# Substitutions in a minibinder against a SnoaL-like protein

The target is a SnoaL-like domain-containing protein from Alteromonadaceae.

Target sequence: MKKISYLAAALCCLSAAVLADTAAEVQMTIEKNNAYTKANMQSPADPTSAKGSMEFWSSGGLMQSVPASSPVQKFERFGLTPKHIHVITLEEGKSAVAMYYSEGAYQPEGMALTSNYLTRVTEVYVKESGKWKVRVAHFSPVSGGEGTKQTSLD

Starting binder: SEEDRLYRALRRNLRRMTKEERARFLRKRGIEITPDVELTPRGERALRKYLRKNAETFKYMFRKPY

All structures and changes in binding described here were computed, not measured.

## Helix 2 and the binder's C-terminus

The first mutant changed lysine 28 to serine in the binder's helix 2, where the lysine formed a salt bridge with the target's Glu76. It was predicted to bind worse than the starting design, which remained the incumbent, or best design so far. No reliable pose emerged, but serine is short and uncharged, so losing the bridge was a plausible cause.

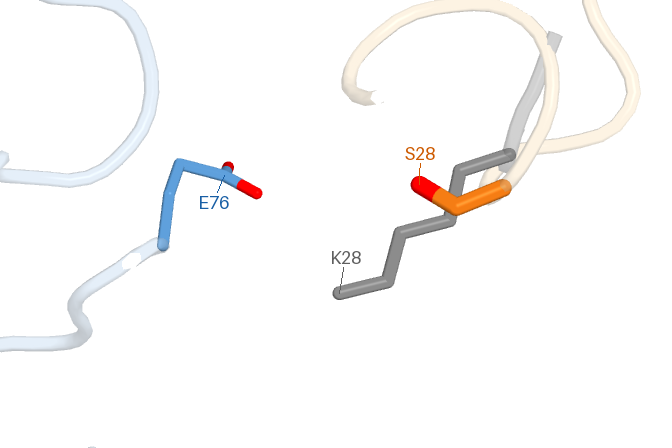
Lysine 28 to serine near Glu76, with the old side chain gray, the new one orange and target residues blue. Throughout, dashed lines are the polar contacts of just the one model drawn; the text follows the consensus of the predictions, so the two can differ.

Next came tyrosine 66 to leucine, at the binder's C-terminus. The tyrosine lay against the target's Phe75, Tyr106, Tyr117 and Phe139, while its backbone hydrogen-bonded to Ser58 and Tyr117. This mutant was predicted to bind more strongly and became the incumbent. Leucine kept the packing with all but Phe75 and formed a backbone-to-backbone hydrogen bond with Ser58. A smaller hydrophobic group may have seated the chain end better among these rings, although contacts elsewhere also changed.

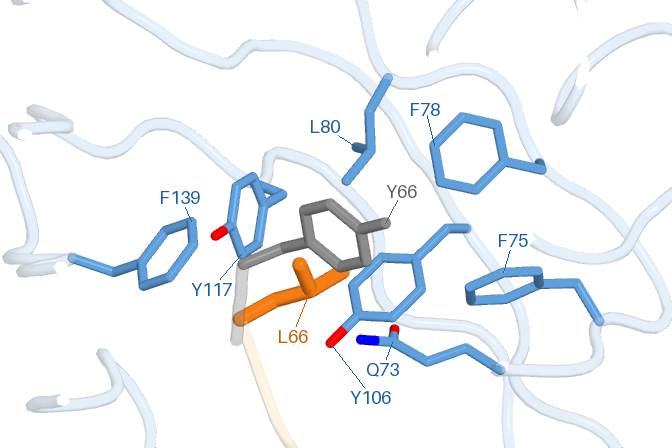
Tyrosine 66 to leucine, with target residues including Phe75, Tyr106, Tyr117 and Phe139.

## Around the target's Glu109

In the binder's helix 3, tyrosine 50 to tryptophan replaced a hydrogen-bond partner of the target's Glu109. Predicted binding fell sharply. The complex could not be placed with confidence, but a bulkier ring without the hydroxyl may have been unable to reach the glutamate in the same way.

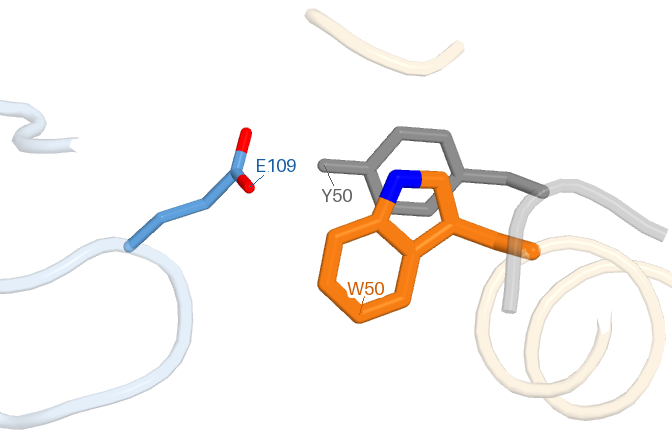
Tyrosine 50 to tryptophan beside the target's Glu109.

One mutant combined phenylalanine 25 to tyrosine, arginine 29 to threonine and proline 65 to leucine. From helix 2, Phe25 touched the target's Glu76, Glu109 and Gly110, and Arg29 formed salt bridges with both glutamates; in the binder's tail, Pro65 rested on the target's Trp57 and Gln73. The modelled hold became far looser, with no dependable pose. Losing the arginine's charge was a reasonable suspect, but no substitution could be blamed alone.

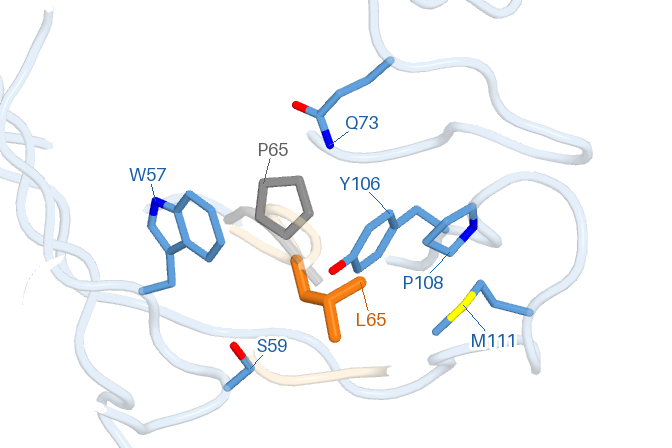
Proline 65 to leucine, with target residues including Trp57, Ser59 and Gln73.

Glutamate 21 to tyrosine was paired with tyrosine 50 to phenylalanine. Glu21, in helix 2, only grazed the target's Gln107 and Leu113, while Tyr50 hydrogen-bonded to Glu109. This mutant was expected to bind far worse than the incumbent, and its placement was uncertain. Phenylalanine lacks the hydroxyl needed for that bond, though the new ring at position 21 could also have mattered.

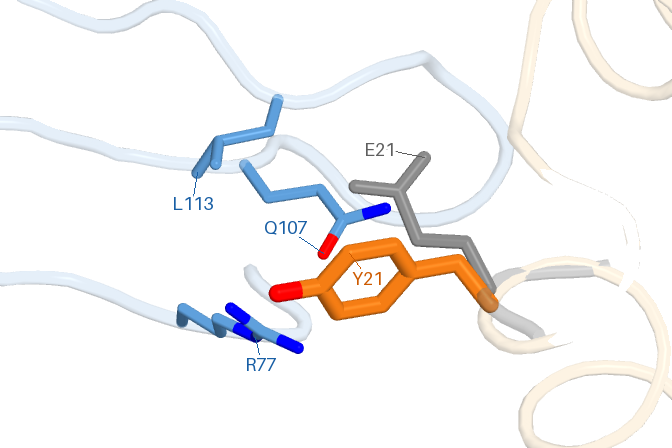
Glutamate 21 to tyrosine, overlaid on the earlier pose, near the target's Arg77, Gln107 and Leu113.

## Helix 3 and the surrounding contacts

The next mutant carried arginine 16 to methionine, arginine 63 to glutamate and leucine 66 to asparagine. Arg16, in helix 1, brushed the target's Ala112; Arg63, in helix 3, lay on Trp57 and hydrogen-bonded to Gln64; Leu66 sat in the aromatic patch. Binding was predicted to be much weaker, and no trustworthy pose was found. Either the charge reversal or a polar amide among the rings could have been costly.

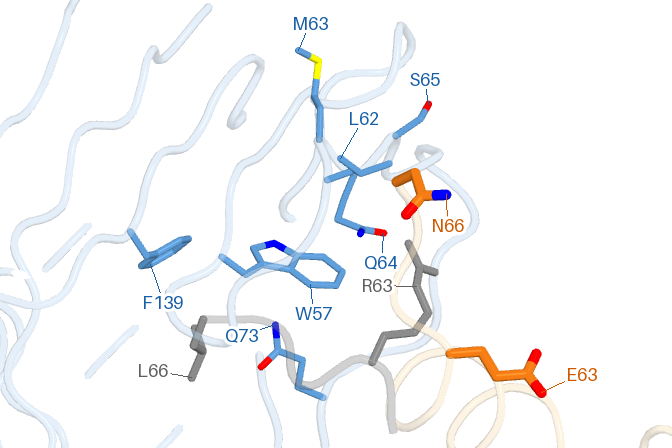
Leucine 66 to asparagine and arginine 63 to glutamate, overlaid on the earlier pose, with target residues including Trp57, Gln64 and Phe139.

Methionine 61 to leucine altered a helix 3 residue that packed against the target's Gln73 and Pro108. Computed binding went down. Leucine kept only the Gln73 contact, suggesting that a shorter, branched side chain could not span the site.

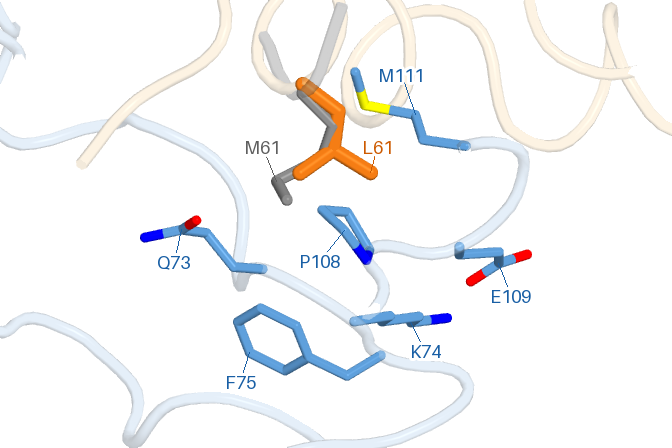
Methionine 61 to leucine, with target residues including Gln73 and Pro108.

Methionine 61 to glutamine then replaced the same residue, together with glutamate 21 to glutamine at the light contact with the target's Gln107 and Leu113. The predicted hold tightened, and this mutant became the incumbent. Gln61 still packed against the target's Gln73 and added hydrogen bonds to the backbone of Lys74 and Glu109, while Gln21 made no lasting contact. An unbranched side chain with a polar tip plausibly suited those backbone groups. However, removing a negative charge at position 21 may also have helped.

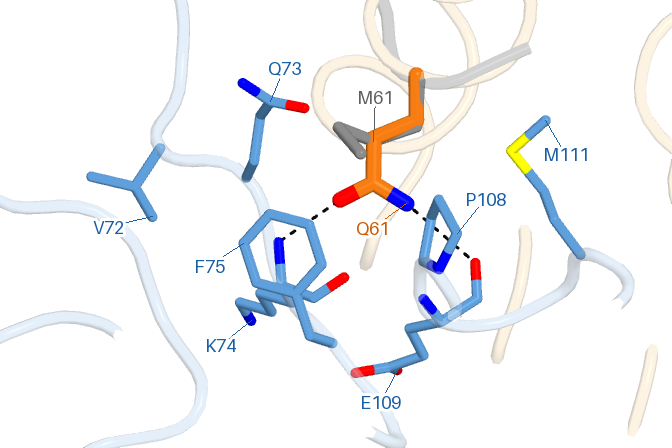
Methionine 61 to glutamine, with target residues including Gln73, Lys74 and Glu109.

Arginine 42 to lysine and phenylalanine 58 to tyrosine both fell in helix 3. Arg42 had no regular target partner, and Phe58 leaned on the target's Glu109. This mutant was predicted to bind far worse. Lys42 stayed clear of the target and Tyr58 gained a hydrogen bond to Glu109, but the binder's Phe25 and Arg29 stopped packing against that glutamate. The new bond may have come at the expense of its neighbours.

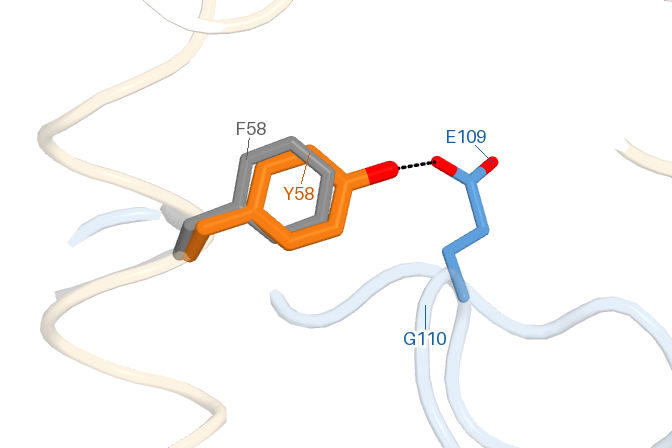
Phenylalanine 58 to tyrosine beside the target's Glu109 and Gly110.

Tyrosine 50 to tryptophan was tested again on the newer incumbent, where the tyrosine still hydrogen-bonded to the target's Glu109. The mutant was predicted to bind more weakly. Tryptophan packed against the glutamate without the hydrogen bond, the pose moved, and the binder's Tyr60, Arg63 and Lys64 each lost a contact. The hydroxyl probably helped to fix the binder's position in a way that packing alone could not.

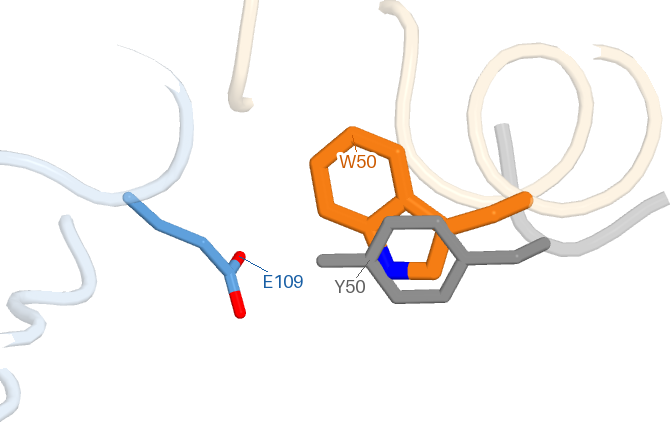
Tyrosine 50 to tryptophan, shown with the target's Glu109.

Lysine 19 to arginine, at a helix 2 position without a stable target contact, accompanied leucine 66 to alanine, which replaced the side chain lying against the target's Tyr106, Tyr117 and Phe139. Modelled binding dropped steeply. Arg19 found no partner, and in a shifted pose Ala66 merely skimmed the target's Gln73 and Phe78, having lost the aromatic packing and backbone bonds. A methyl group was probably too small to anchor the tail, though it was not tested alone.

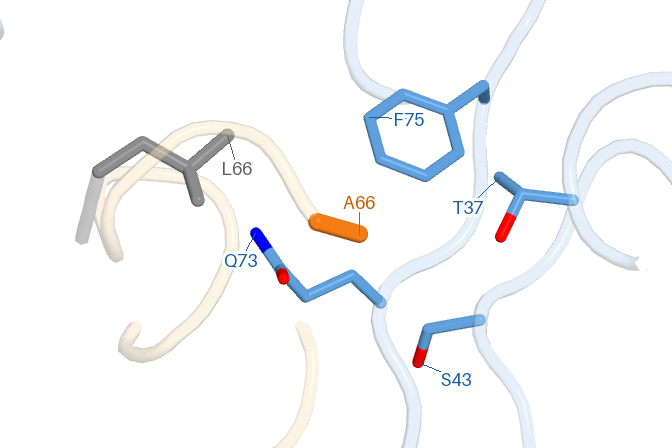
Leucine 66 to alanine, with the old binder overlaid on the new pose, near target residues including Gln73 and Phe75.

Arginine 42 to lysine and phenylalanine 58 to tyrosine returned, now with phenylalanine 62 to isoleucine. In the incumbent, Arg42 had no target partner, Phe58 touched the target's Glu109 and Phe62 touched Met111. The computed hold grew tighter, and all three substitutions were carried forward. Tyr58 now packed against the target's Gly110 and hydrogen-bonded to its backbone, Ile62 hardly reached Met111, and Lys42 remained unengaged. The binder's Arg63 also gained a backbone bond to the target's Ser59.

Only Ile62 distinguished this mutant from the earlier pair, so it made the difference in that setting. Removing the ring perhaps let Tyr58 settle on the loop backbone and leave Glu109 to its other partners.

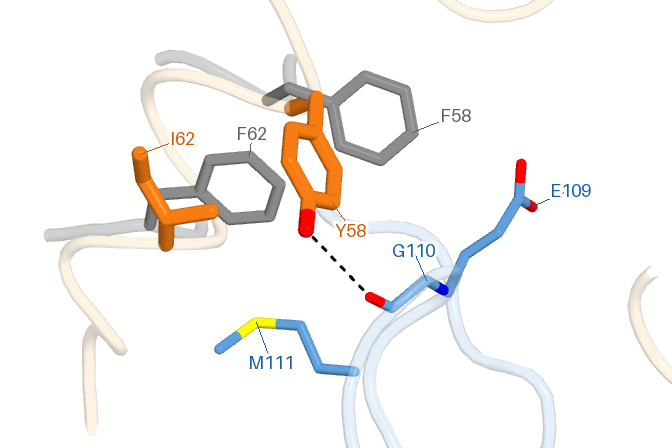
Phenylalanine 58 to tyrosine and phenylalanine 62 to isoleucine, with the target's Glu109, Gly110 and Met111.

## The target's Gly110 loop and the binder's tail

Glutamine 21 to isoleucine and glutamate 56 to histidine changed two peripheral residues. Gln21 now lightly touched the target's Gln107 and Leu113, and Glu56, in helix 3, just reached Pro71. The mutant was expected to bind far worse and had no credible pose. Such faint contacts did not explain the loss.

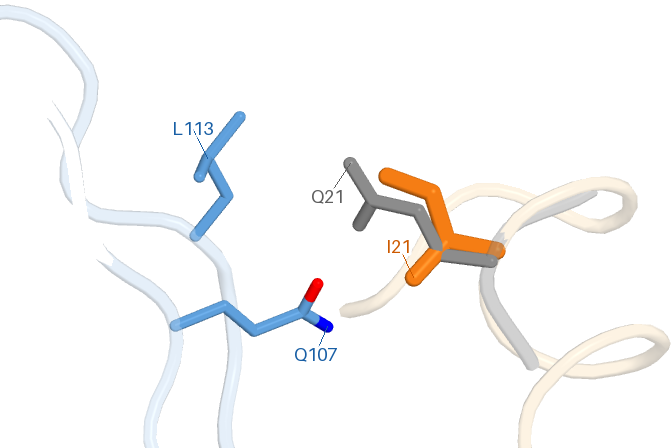
Glutamine 21 to isoleucine, overlaid on the earlier pose, near the target's Gln107 and Leu113.

Asparagine 13 to histidine, in helix 1, replaced a residue resting on the target's Met111. Much weaker binding was predicted. Histidine kept that contact, but the binder's Met17 lost the target's Ala112, and the binder's Thr57 lost Lys74. The larger ring may have nudged the binder away, although these small changes hardly accounted for the size of the drop.

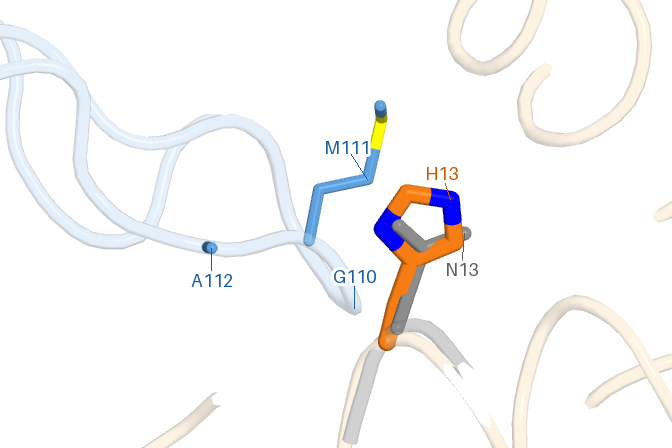
Asparagine 13 to histidine beside the target's Gly110, Met111 and Ala112.

Another mutant joined glutamine 21 to tyrosine, tyrosine 50 to phenylalanine and lysine 64 to leucine. Gln21 grazed the target's Gln107 and Leu113, Tyr50 bonded to Glu109, and Lys64, in the tail, touched Met111 and made a backbone hydrogen bond to Ser59. Predicted binding was far down, with the pose unresolved. Losing the hydroxyl at position 50 again fitted the result, but its effect could not be separated from the others.

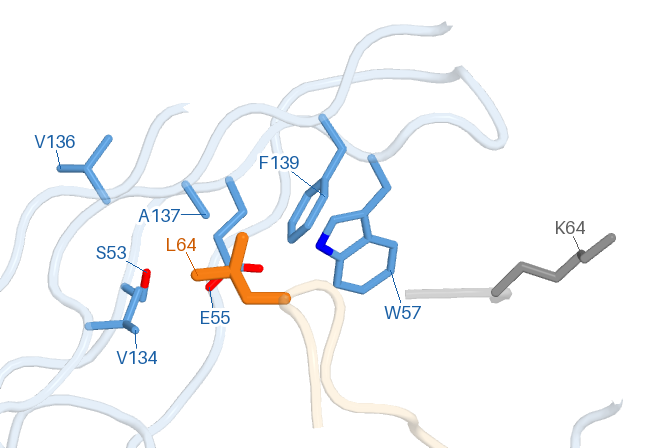
Lysine 64 to leucine, overlaid on the earlier pose, with target residues including Glu55, Trp57 and Phe139.

Methionine 17 to phenylalanine altered the binder loop after helix 1, where the methionine lay along the target's Gly110, Met111 and Ala112. The expected hold was much looser. Without a reliable pose the cause was uncertain, but a rigid ring may have followed the target's loop less well than a flexible chain.

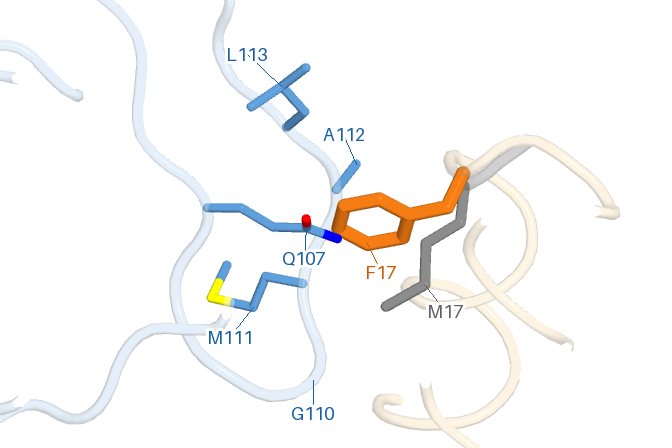
Methionine 17 to phenylalanine, overlaid on the earlier pose, with target residues including Gly110, Met111 and Ala112.

Proline 65 to isoleucine replaced the tail residue resting on the target's Trp57 and Gln73. This mutant was predicted to bind worse. Ile65 instead touched the target's Ser59 and took over the backbone-to-backbone bond with Ser58 from the binder's Leu66, while Lys64 exchanged partners. Proline restricts the backbone and has no amide hydrogen to donate, so it may have kept the tail in register.

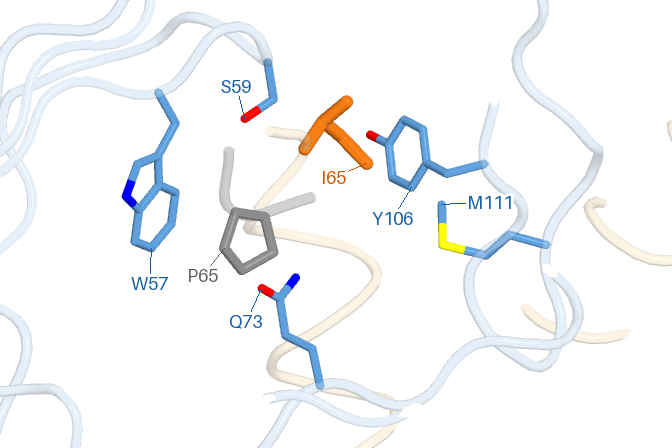
Proline 65 to isoleucine, with target residues including Trp57, Ser59 and Gln73.

Methionine 17 to tyrosine revisited the side chain lying along the target's Gly110, Met111 and Ala112. The mutant was predicted to bind far more weakly. Tyrosine packed against all three residues and hydrogen-bonded to their backbone, while the binder's Arg63 lost its bond to the target's Ser59. These contacts did not explain so large a fall, but both aromatic replacements suggested a site ill suited to rings.

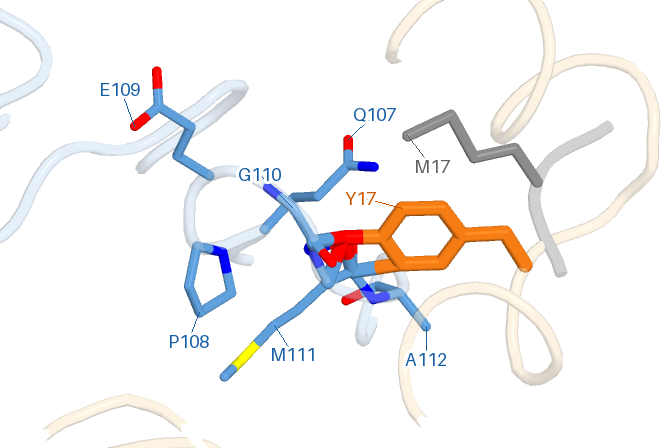
Methionine 17 to tyrosine, with target residues including Gly110, Met111 and Ala112.

## The interface as a whole

The best design carried glutamate 21 to glutamine, arginine 42 to lysine, phenylalanine 58 to tyrosine, methionine 61 to glutamine, phenylalanine 62 to isoleucine and tyrosine 66 to leucine. It was predicted to bind far better than the start, with a confidently modelled interface.

Final binder: SEEDRLYRALRRNLRRMTKEQRARFLRKRGIEITPDVELTPKGERALRKYLRKNAETYKYQIRKPL

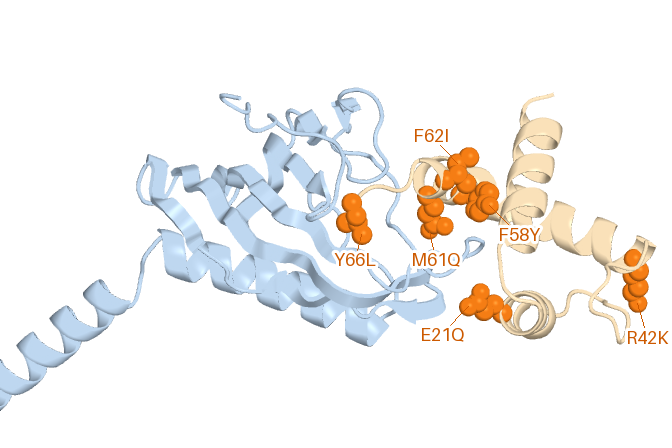
The final complex, with the target pale blue, the binder pale orange and side chains that differ from the start as orange spheres.

Facing the target's Glu76 and Glu109, the predictions favored long, positive side chains at binder positions 28 and 29 and a tyrosine hydroxyl at 50. Along the target's Gly110 to Ala112, they favored a compact asparagine at 13 and a flexible methionine at 17. Exposed target backbone appeared to suit polar tips: glutamine at binder position 61, and tyrosine at 58 when isoleucine occupied 62.

In the favored arrangement, the binder's Tyr60, Arg63 and Pro65 packed against the target's Trp57, and a medium-sized hydrophobic leucine at 66 met the target's Tyr106, Tyr117 and Phe139 while its backbone bonded to Ser58. The evidence for positions 29, 61 and 63 rested partly or wholly on combined substitutions.

The predictions argued against rings at binder positions 13 and 17, serine at 28, tryptophan at 50, leucine at 61 and replacing Pro65. Less directly, they also disfavored a very small or polar residue at 66. An added hydrogen bond was not enough by itself, and the favored designs gained theirs while keeping the tail anchored and Glu109 engaged.